Designing a minibinder against a Calidithermus outer membrane beta-barrel protein

The target is an outer membrane beta-barrel domain protein from Calidithermus, and the sequence used here may be just one domain of it. The site is a largely hydrophobic surface of beta strands and adjoining loops.

Target sequence: MRPYLVLLALLWGMASAQSYEPNRLFVGAGLDFNWLAGSSYPSLTFQAGDYDLFGSLGLRAHVGFGQGSVGFFEFGLHALSALGQGRFFPYGGGGVGVIFGGGVALWGLEGVAGAEFFVNPALSIGAEIAPSLYLANGSAVLGFRLRLGPNLR

Starting binder, a helical design of 91 residues: SPRARRLYDMAKRLHRMLFGDEDSFLYHFFLGFVAFVAGSQDLLDEAMEKADESQGPDAELSRYIVRAFKSLAAGDSLSKLFDFINYFFSN

In silico complex, binder last:
Amino acid sequence: MRPYLVLLALLWGMASAQSYEPNRLFVGAGLDFNWLAGSSYPSLTFQAGDYDLFGSLGLRAHVGFGQGSVGFFEFGLHALSALGQGRFFPYGGGGVGVIFGGGVALWGLEGVAGAEFFVNPALSIGAEIAPSLYLANGSAVLGFRLRLGPNLR
Amino acid sequence: SPRARRLYDMAKRLHRMLFGDEDSFLYHFFLGFVAFVAGSQDLLDEAMEKADESQGPDAELSRYIVRAFKSLAAGDSLSKLFDFINYFFSN
């Protein structure tokens, strides 16, 4: 028996039952931990979006920069679905991205899964993972991103 | 639009909460990005005025990124974006 799963489900249920009802417009910032093409590196990102832009489907843009073996600059556009509406605010989706660095540009697809925990109705701390597949000179490169940071609603 | 102004003001608040500074590359980058995403020419012009007034150590980098956001929003070529990218990696 995995009692930790039951506990997590109960905590999720209790947190989701709180009547926060956060605004669907948001801005945020994130400290990212990235793995791409066998390298790991930090980056700083900013995001803005609206979870209700197309009814139950939202849109988020993000932009950022960081330093791996070289400096880089990134953009992304994600479709997101809110999976909750309380103090615990899970979400998921996917989209496209582009990364500029080292004299090259990569573009690819990203999956997104994350959650926000609201400290108060206007401020949350988010955690997110984003597996990715980027194209480089006719081959595909697997990536992964972990993002932590605050959002305002 | 009121929605665009709300996003922009939220971005100012978040940056102030995290960094406290209102004349840094991060400030201009974040505000320019949000003005672009919100699709507001008035806010992009406001962001550009702030970047033009910048006296911080990264003032030129800030002007490049906000100029790039304005150019993208206007439907111009990608040349201003590449100008920023080249400047960023040269400095």
């Amino acid at each position: 028996m995995r009692p930790y799963l039951v506990l997590l489900a109960l905590l999720w249920g209790m947190a989701s039952a709180q009547s926060y009802e956060p605004n669907r417009l948001f801005v945020g910032a994130g400290l990212d931990f990235n793995w791409l093409a066998g390298s790991s590196y930090p980056s700083l990102t900013f995001q803005a979006g609206d979870y209700d832009l197309f009814g139950s489907l939202g849109l988020r843009a993000h932009v950022g920069f960081g330093q791996g073996s070289v400096g880089f600059f990134e953009f992304g556009l994600h479709a997101l679905s809110a999976l909750g509406q309380g103090r615990f605010f899970p979400y998921g989706g996917g989209g496209v991205g582009v990364i500029f660095g080292g004299g090259v540009a990569l573009w690819g697809l990203e999956g997104v899964a994350g959650a926000e925990f609201f400290v108060n109705p206007a401020l949350s701390i988010g955690a997110e993972i984003a597996p990715s597949l980027y194209l480089a000179n006719g081959s595909a490169v697997l990536g992964f991103r972990l993002r932590l940071g605050p959002n305002l609603r | 639009s009121p929605r665009a102004r709300r996003l922009y003001d939220m971005a100012k608040r978040l940056h102030r909460m995290l960094f406290g500074d209102e004349d840094s590359f991060l400030y201009h980058f974040f505000l320019g990005f949000v003005a672009f995403v919100a699709g507001s020419q008035d806010l992009l012009d406001e962001a550009m005025e702030k970047a033009d007034e910048s006296q911080g150590p990264d003032a030129e980098l800030s002007r490049y990124i906000v100029r790039a956001f304005k150019s993208l929003a206007a439907g111009d070529s990608l040349s201003k974006l590449f100008d920023f990218i080249n400047y960023f990696f040269s400095n």

All structures and outcomes here are computed predictions, with no experimental confirmation.

At the start, binder helix 1 lies against target L25, F26, V27, P150 and L152. Helix 2 covers the area around target F46, V63 and F65, and helix 5 reaches target F73 and F100. Mutations always refer to the binder, and each variant is compared with the parent, meaning the best design so far.

1. Checked in silico, H28F/A47L looks like a binder upgrade. Neither position 28 in helix 2 nor position 47 in helix 3 keeps contact with the target, before or after. Elsewhere, binder F88 picks up target F73, while binder M10 leaves target L25. The more hydrophobic side chains may improve the binder's own packing, but that is an inference, and their effects cannot be separated. Both carry forward.

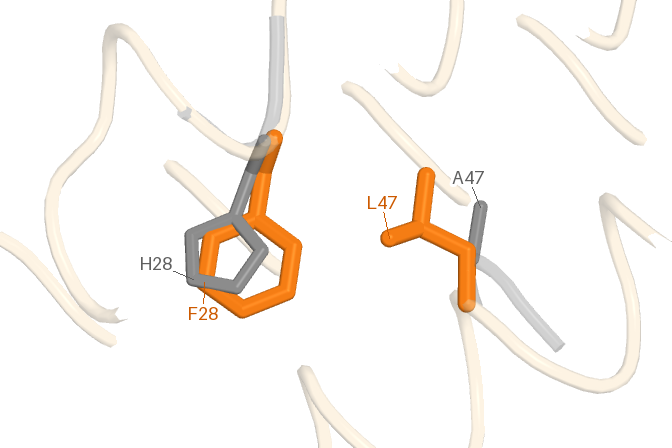
H28F/A47L, with old side chains gray and new ones orange; target residues, blue in close-ups, are too distant to appear here. These views use one predicted model apiece and draw its polar contacts as dashes; a bond that most other predictions lack is treated as absent in the text.

2. With I65V/R67A/D76E/F89Q, the complex is predicted to form more readily. Only position 89, in helix 5, steadily touches the target. Its phenylalanine rests on target G71 and F73, whereas glutamine hydrogen bonds to the G71 backbone. Glycine leaves its backbone accessible, so an amide is a plausible partner, though the mutations in helix 4 and at loop position 76 could also contribute. All four join the parent.

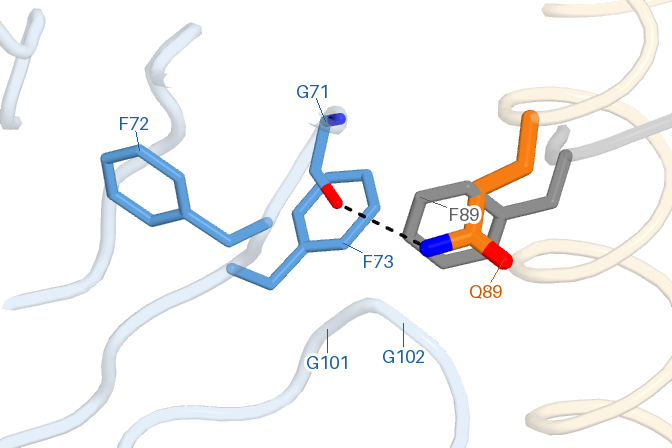
F89Q beside target G71, F72, F73, G101 and G102.

3. R13Y/F30L is predicted to make a much looser binder than the parent. Before the change, binder R13 lies against target L152, and binder F30 against target V27 and F46. The variant cannot be placed reliably, so there are no new contacts to inspect. A rigid ring replacing flexible arginine, a smaller side chain at 30, or both could be responsible. The parent stays.

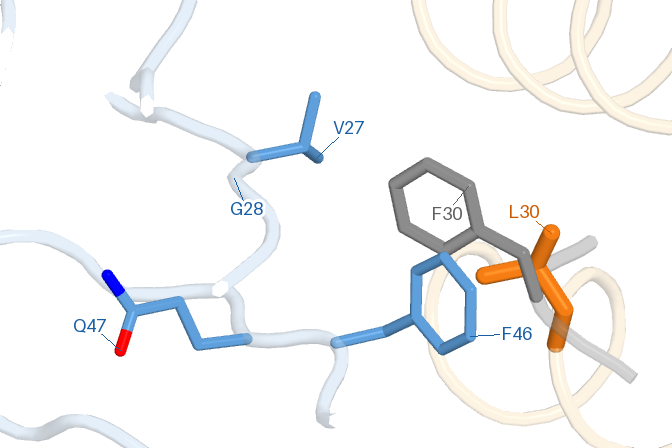
F30L with target V27, G28, F46 and Q47.

4. Modelled on the parent, H15F looks like a downgrade and is dropped. Neither histidine nor phenylalanine holds a target contact at this helix 1 position. Even so, binder F19 comes off target F46, and binder Q89 loses its hydrogen bond to target G71. The effect seems indirect, perhaps a shift in how the helices sit.

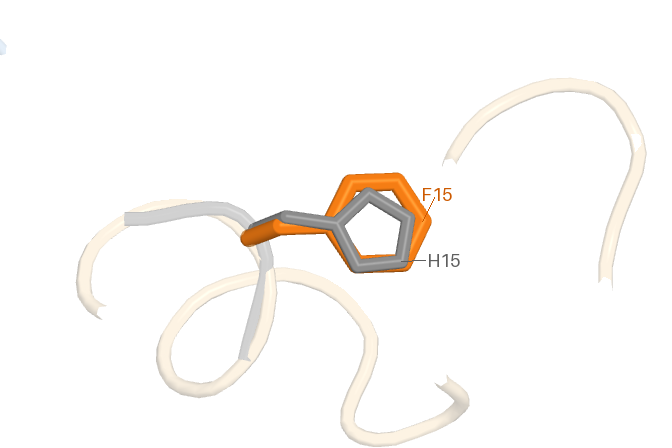
H15F, with no target residue near enough to draw.

5. With F29Y/F30M, the complex is expected to form far less readily. Binder Y29 keeps target F46, V63, G64 and F73 and adds a hydrogen bond to the G64 backbone, but loses F65. Binder M30 holds target F46 and gives up V27. The new polar bond apparently fails to repay the lost hydrophobic packing, although either mutation could dominate. Neither is kept.

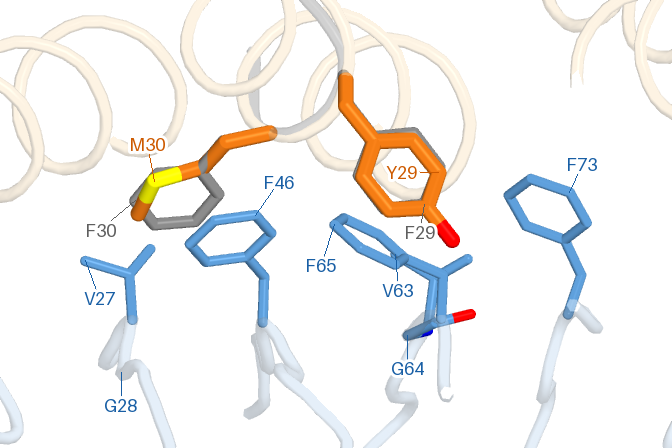
F29Y/F30M among target V27, F46, V63, G64, F65 and F73.

6. A11G likely makes a looser binder, according to the prediction. Both residues only graze target V27, and binder F33 even gains target A48, so the contacts do not explain the loss. Glycine favors a helix much less than alanine does and may destabilize helix 1. The parent keeps its alanine.

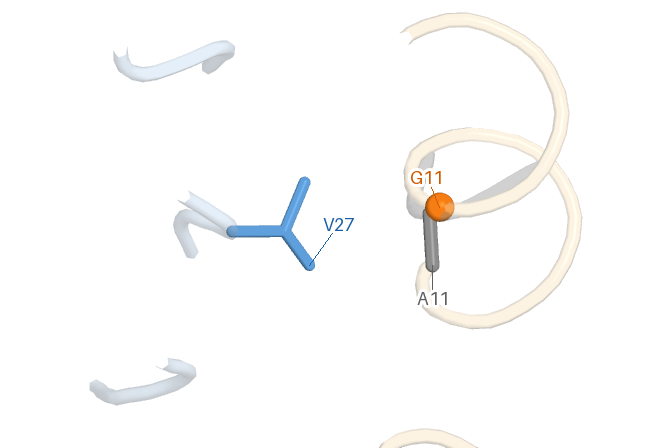
A11G next to target V27.

7. In silico, M17L/F33N/F84M/F88L looks like a major downgrade. In the parent, M17 touches target L123 and L152, F33 spans target F46, Q47 and A61 through V63, and F84 and F88 share target F73. The variant has no dependable placement and is discarded. Removing three aromatic rings, one for a small polar amide, plausibly strips too much hydrophobic surface, but no single mutation can be blamed.

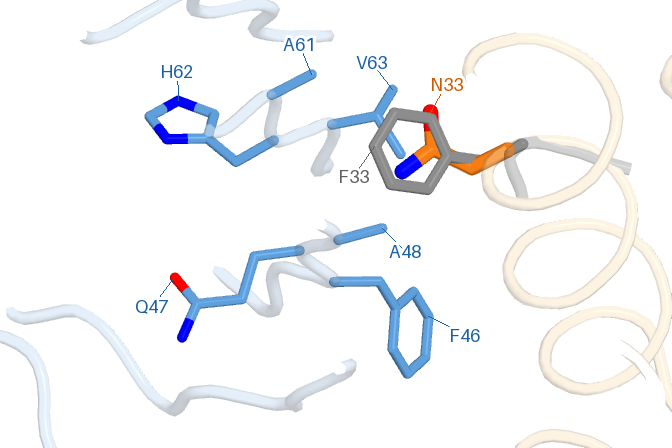
F33N, overlaid on the parent's pose, with target F46, Q47, A48, A61, H62 and V63.

8. After L7E/R13F, the modelled complex forms far less readily. Parent residues L7 and R13 rest on target L25 and L152, respectively, and the variant's position is too uncertain to assign contacts. Glutamate would bring a charge up against a leucine, which is usually costly, though replacing the arginine may matter as well. Both mutations are dropped.

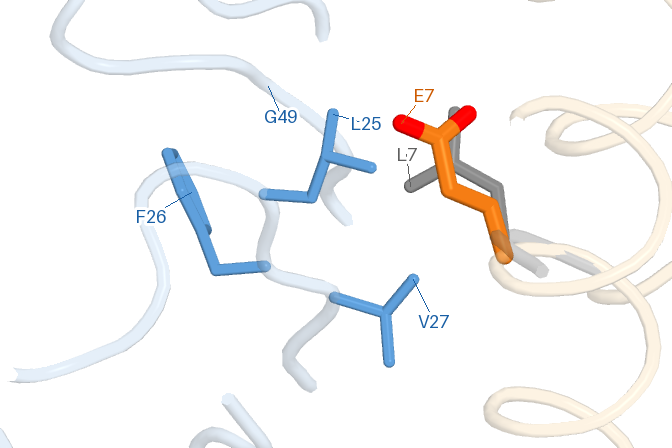
L7E, overlaid on the parent's pose, near target L25, F26, V27 and G49.

9. M10N/R13M is expected to loosen binding greatly. Binder M10 reaches target F26, V27 and R153, while the shorter, polar asparagine touches only L152. Binder M13 preserves the arginine's contact with that same leucine. Binder A11 and V34 gain target V27 and binder F19 gains target L44, but the binder's Q89 hydrogen bond disappears. Lost methionine packing at 10 is a reasonable, unproven explanation. The parent is unchanged.

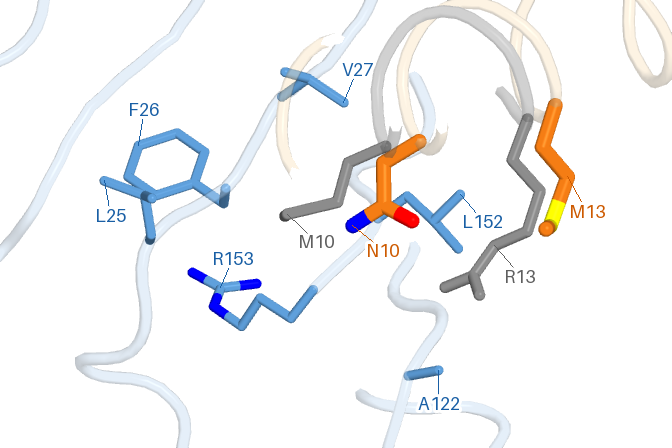
M10N/R13M with target L25, F26, V27, A122, L152 and R153.

10. Checked computationally, L7I/L14Q/L26F/F30L looks like a severe downgrade. The binder adopts a different pose. Its L14 sits on target V27, G28, P150 and L152, whereas Q14 merely brushes target V119 and N120. Binder I7 moves to target A122 and L152, and positions 26 and 30 abandon target F46, the former for I125 and the latter for L123 and P150. A polar residue at 14 may help dislodge the original arrangement, but it is not tested alone. Nothing carries forward.

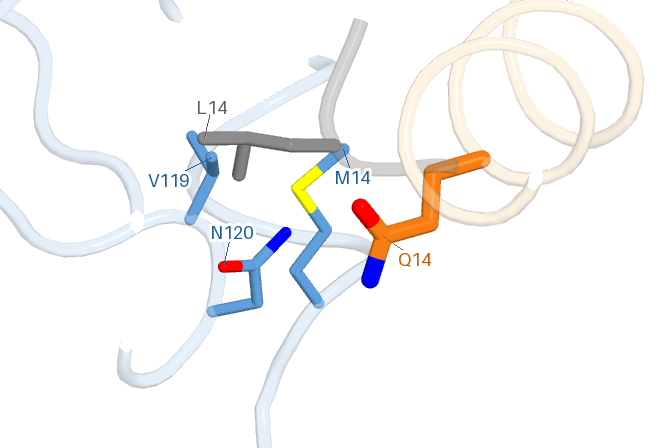
L14Q, with the parent overlaid on the new pose, near target M14, V119 and N120.

11. With M10W/F33I, the complex is computed to form much less readily. No trustworthy arrangement emerges, and the pair is rejected. Tryptophan may be too bulky where binder M10 meets target F26, V27 and R153. Branched isoleucine may also fail to bridge the target strands carrying F46 and V63 as the flat ring of binder F33 does. Hydrophobicity alone seems insufficient for at least one of these positions.

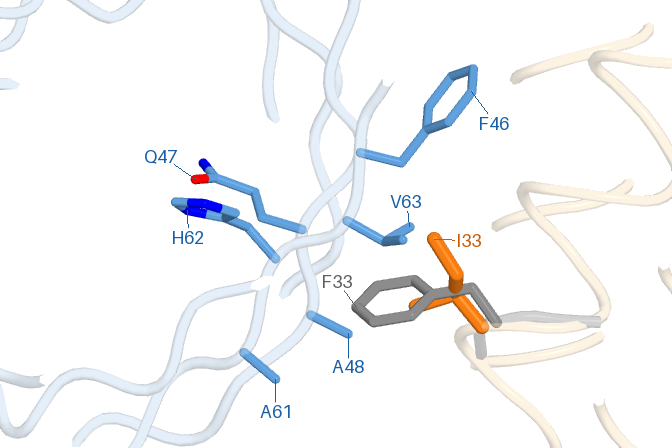
F33I, overlaid on the parent's pose, with target F46, Q47, A48, A61, H62 and V63.

12. L26P is predicted to make the binder neither tighter nor looser. Proline retains leucine's contacts with target L44, F46 and F65, while binder F19, F33 and F88 gain target L44, A48 and G71, respectively. Proline usually disrupts helices, but it is probably tolerated here because the position is near the start of helix 2. Without a clear gain, the parent stays.

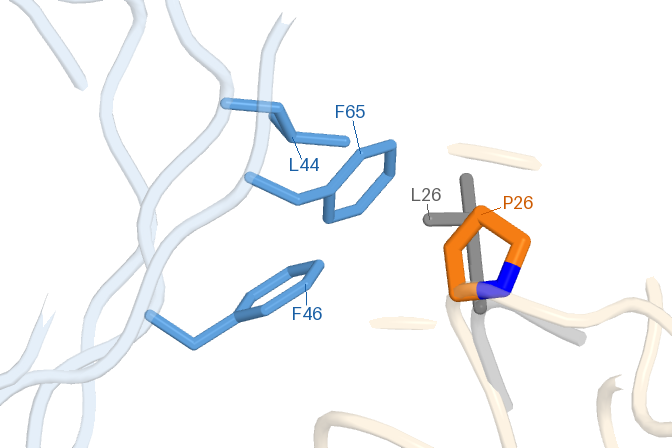
L26P against target L44, F46 and F65.

13. In the model, M10R/F30M/V37A/F84K looks like a large downgrade. The variant finds no convincing placement and is set aside. Positive charges replace binder M10, which touches target F26, V27 and the already positive R153, and binder F84, which touches target F73. Both seem poor matches. The binder also loses the F30 ring from target V27 and F46 and shortens V37, which skims target A61, so the cause remains unresolved.

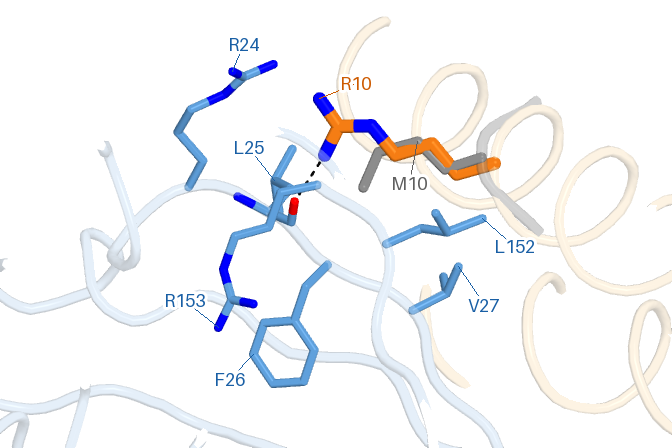
M10R with target R24, L25, F26, V27, L152 and R153.

14. With S77D, the complex is predicted to form about as readily as before. This binder loop position has no lasting target contact as either serine or aspartate, so the added charge presumably has little to act on at the interface. The mutation is not adopted.

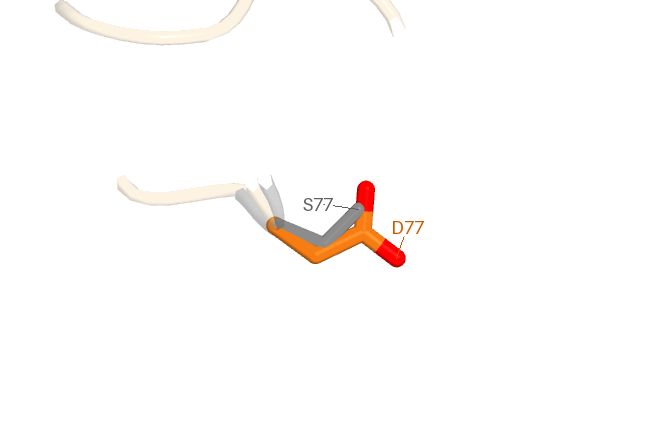
S77D, with no target residue close enough to show.

15. V37T/I85R likely gives a much looser binder, going by the model. Threonine skims target A61 just as valine does, while arginine loses the light touch of binder I85 on target F73. The losses extend along helix 2, where binder F25, F29 and F30 release target F65, G64 and V27, respectively. Added polarity at marginal contacts may therefore unsettle the central packing. The parent is retained.

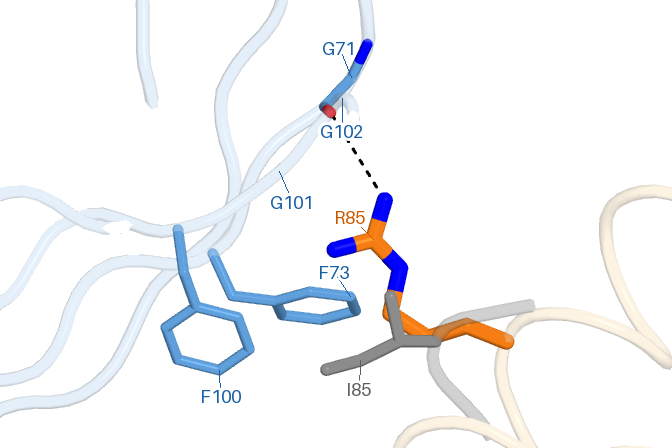
I85R near target G71, F73, F100, G101 and G102.

16. Checked in silico, L26T looks like an upgrade. Threonine keeps target F46 and F65 but lets go of L44, which binder F19 now touches. A smaller residue may leave room for that ring, yet proline allows the same F19 contact without a gain. Threonine may additionally suit the start of helix 2, although the contacts do not establish this. The variant becomes the parent.

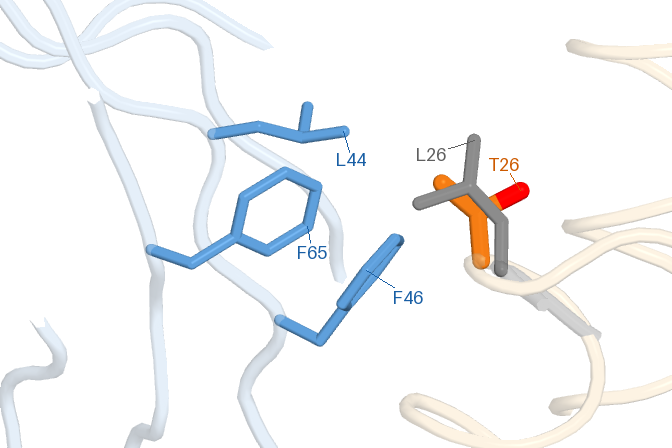
L26T with target L44, F46 and F65.

17. After L14M/F25P, the complex is expected to form far less readily. Methionine keeps all of leucine's partners and adds target A29 and N151. Proline, however, loses the contact between binder F25 and target F65. Binder T26 also leaves target F46, and binder L7 leaves target V27. Separating the like charges of binder R6 and target R24 does not rescue the variant. The missing ring is a plausible cause, though methionine cannot be cleared. Neither mutation is kept.

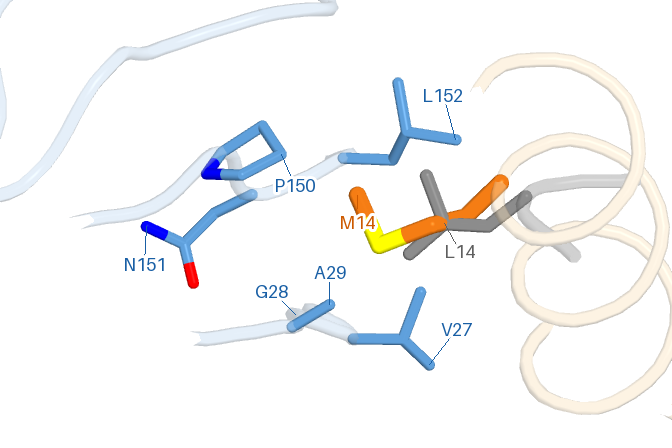
L14M among target V27, G28, A29, P150, N151 and L152.

18. F30L leaves predicted binding neither tighter nor looser, so the parent stands. Leucine holds target F46 but loses V27. Binder M17 gains target P150, while binder L7 and R13 lose target V27 and L152, respectively. The ring at 30 thus appears dispensable on its own. That points to R13Y, or the combination, in variant 3, with the caveat that the parent now carries L26T.

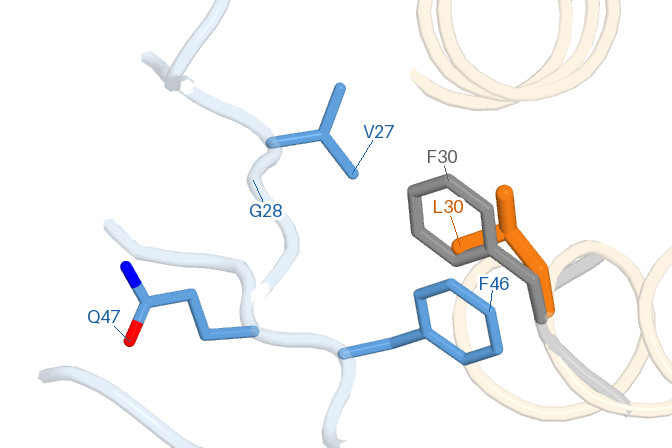
F30L beside target V27, G28, F46 and Q47.

The best design overall is variant 16, which carries L26T/H28F/A47L/I65V/R67A/D76E/F89Q. It is predicted to be a far better binder than the starting design, and its interface is modelled with confidence.

Final sequence: SPRARRLYDMAKRLHRMLFGDEDSFTYFFFLGFVAFVAGSQDLLDELMEKADESQGPDAELSRYVVAAFKSLAAGESLSKLFDFINYFQSN

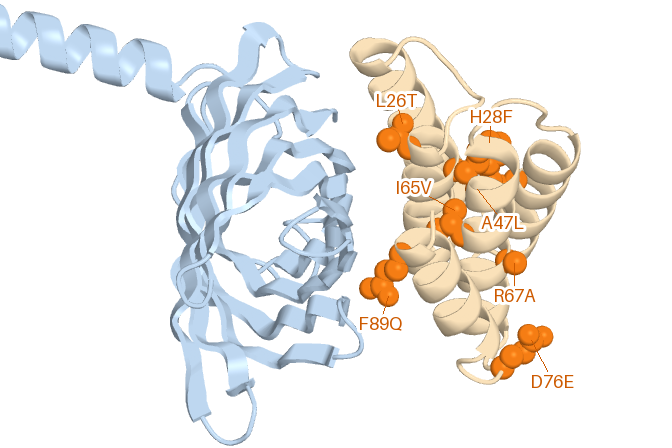
The final complex, with the target pale blue, the binder pale orange and side chains that differ from the start as orange spheres.

The predictions favor a broad hydrophobic face with aromatic rings at its center. On binder helix 2, F29 and F33 bridge target F46 and V63, and binder F25 covers target F65. Threonine does best among the residues tried at 26, while position 30 accepts phenylalanine or leucine.

On either side, they favor keeping binder L7, M10, L14, M17 and L18 nonpolar against the patch formed by target L25, V27, L123, P150 and L152. Binder R13 adds packing on target L152, and binder F19 on target L44 and F46. In helix 5, F84, I85 and F88 cover the area around target F73 and F100, while binder Q89 offers an amide to the target G71 backbone. Most of these preferences come from combined mutations or retained contacts, so they are less certain individually.

The predictions argue against adding charge to the hydrophobic face, making binder positions 10, 14 or 33 polar, or removing several rings together. They also disfavor glycine at 11 and phenylalanine at 15, so positions with little or no target contact deserve care too.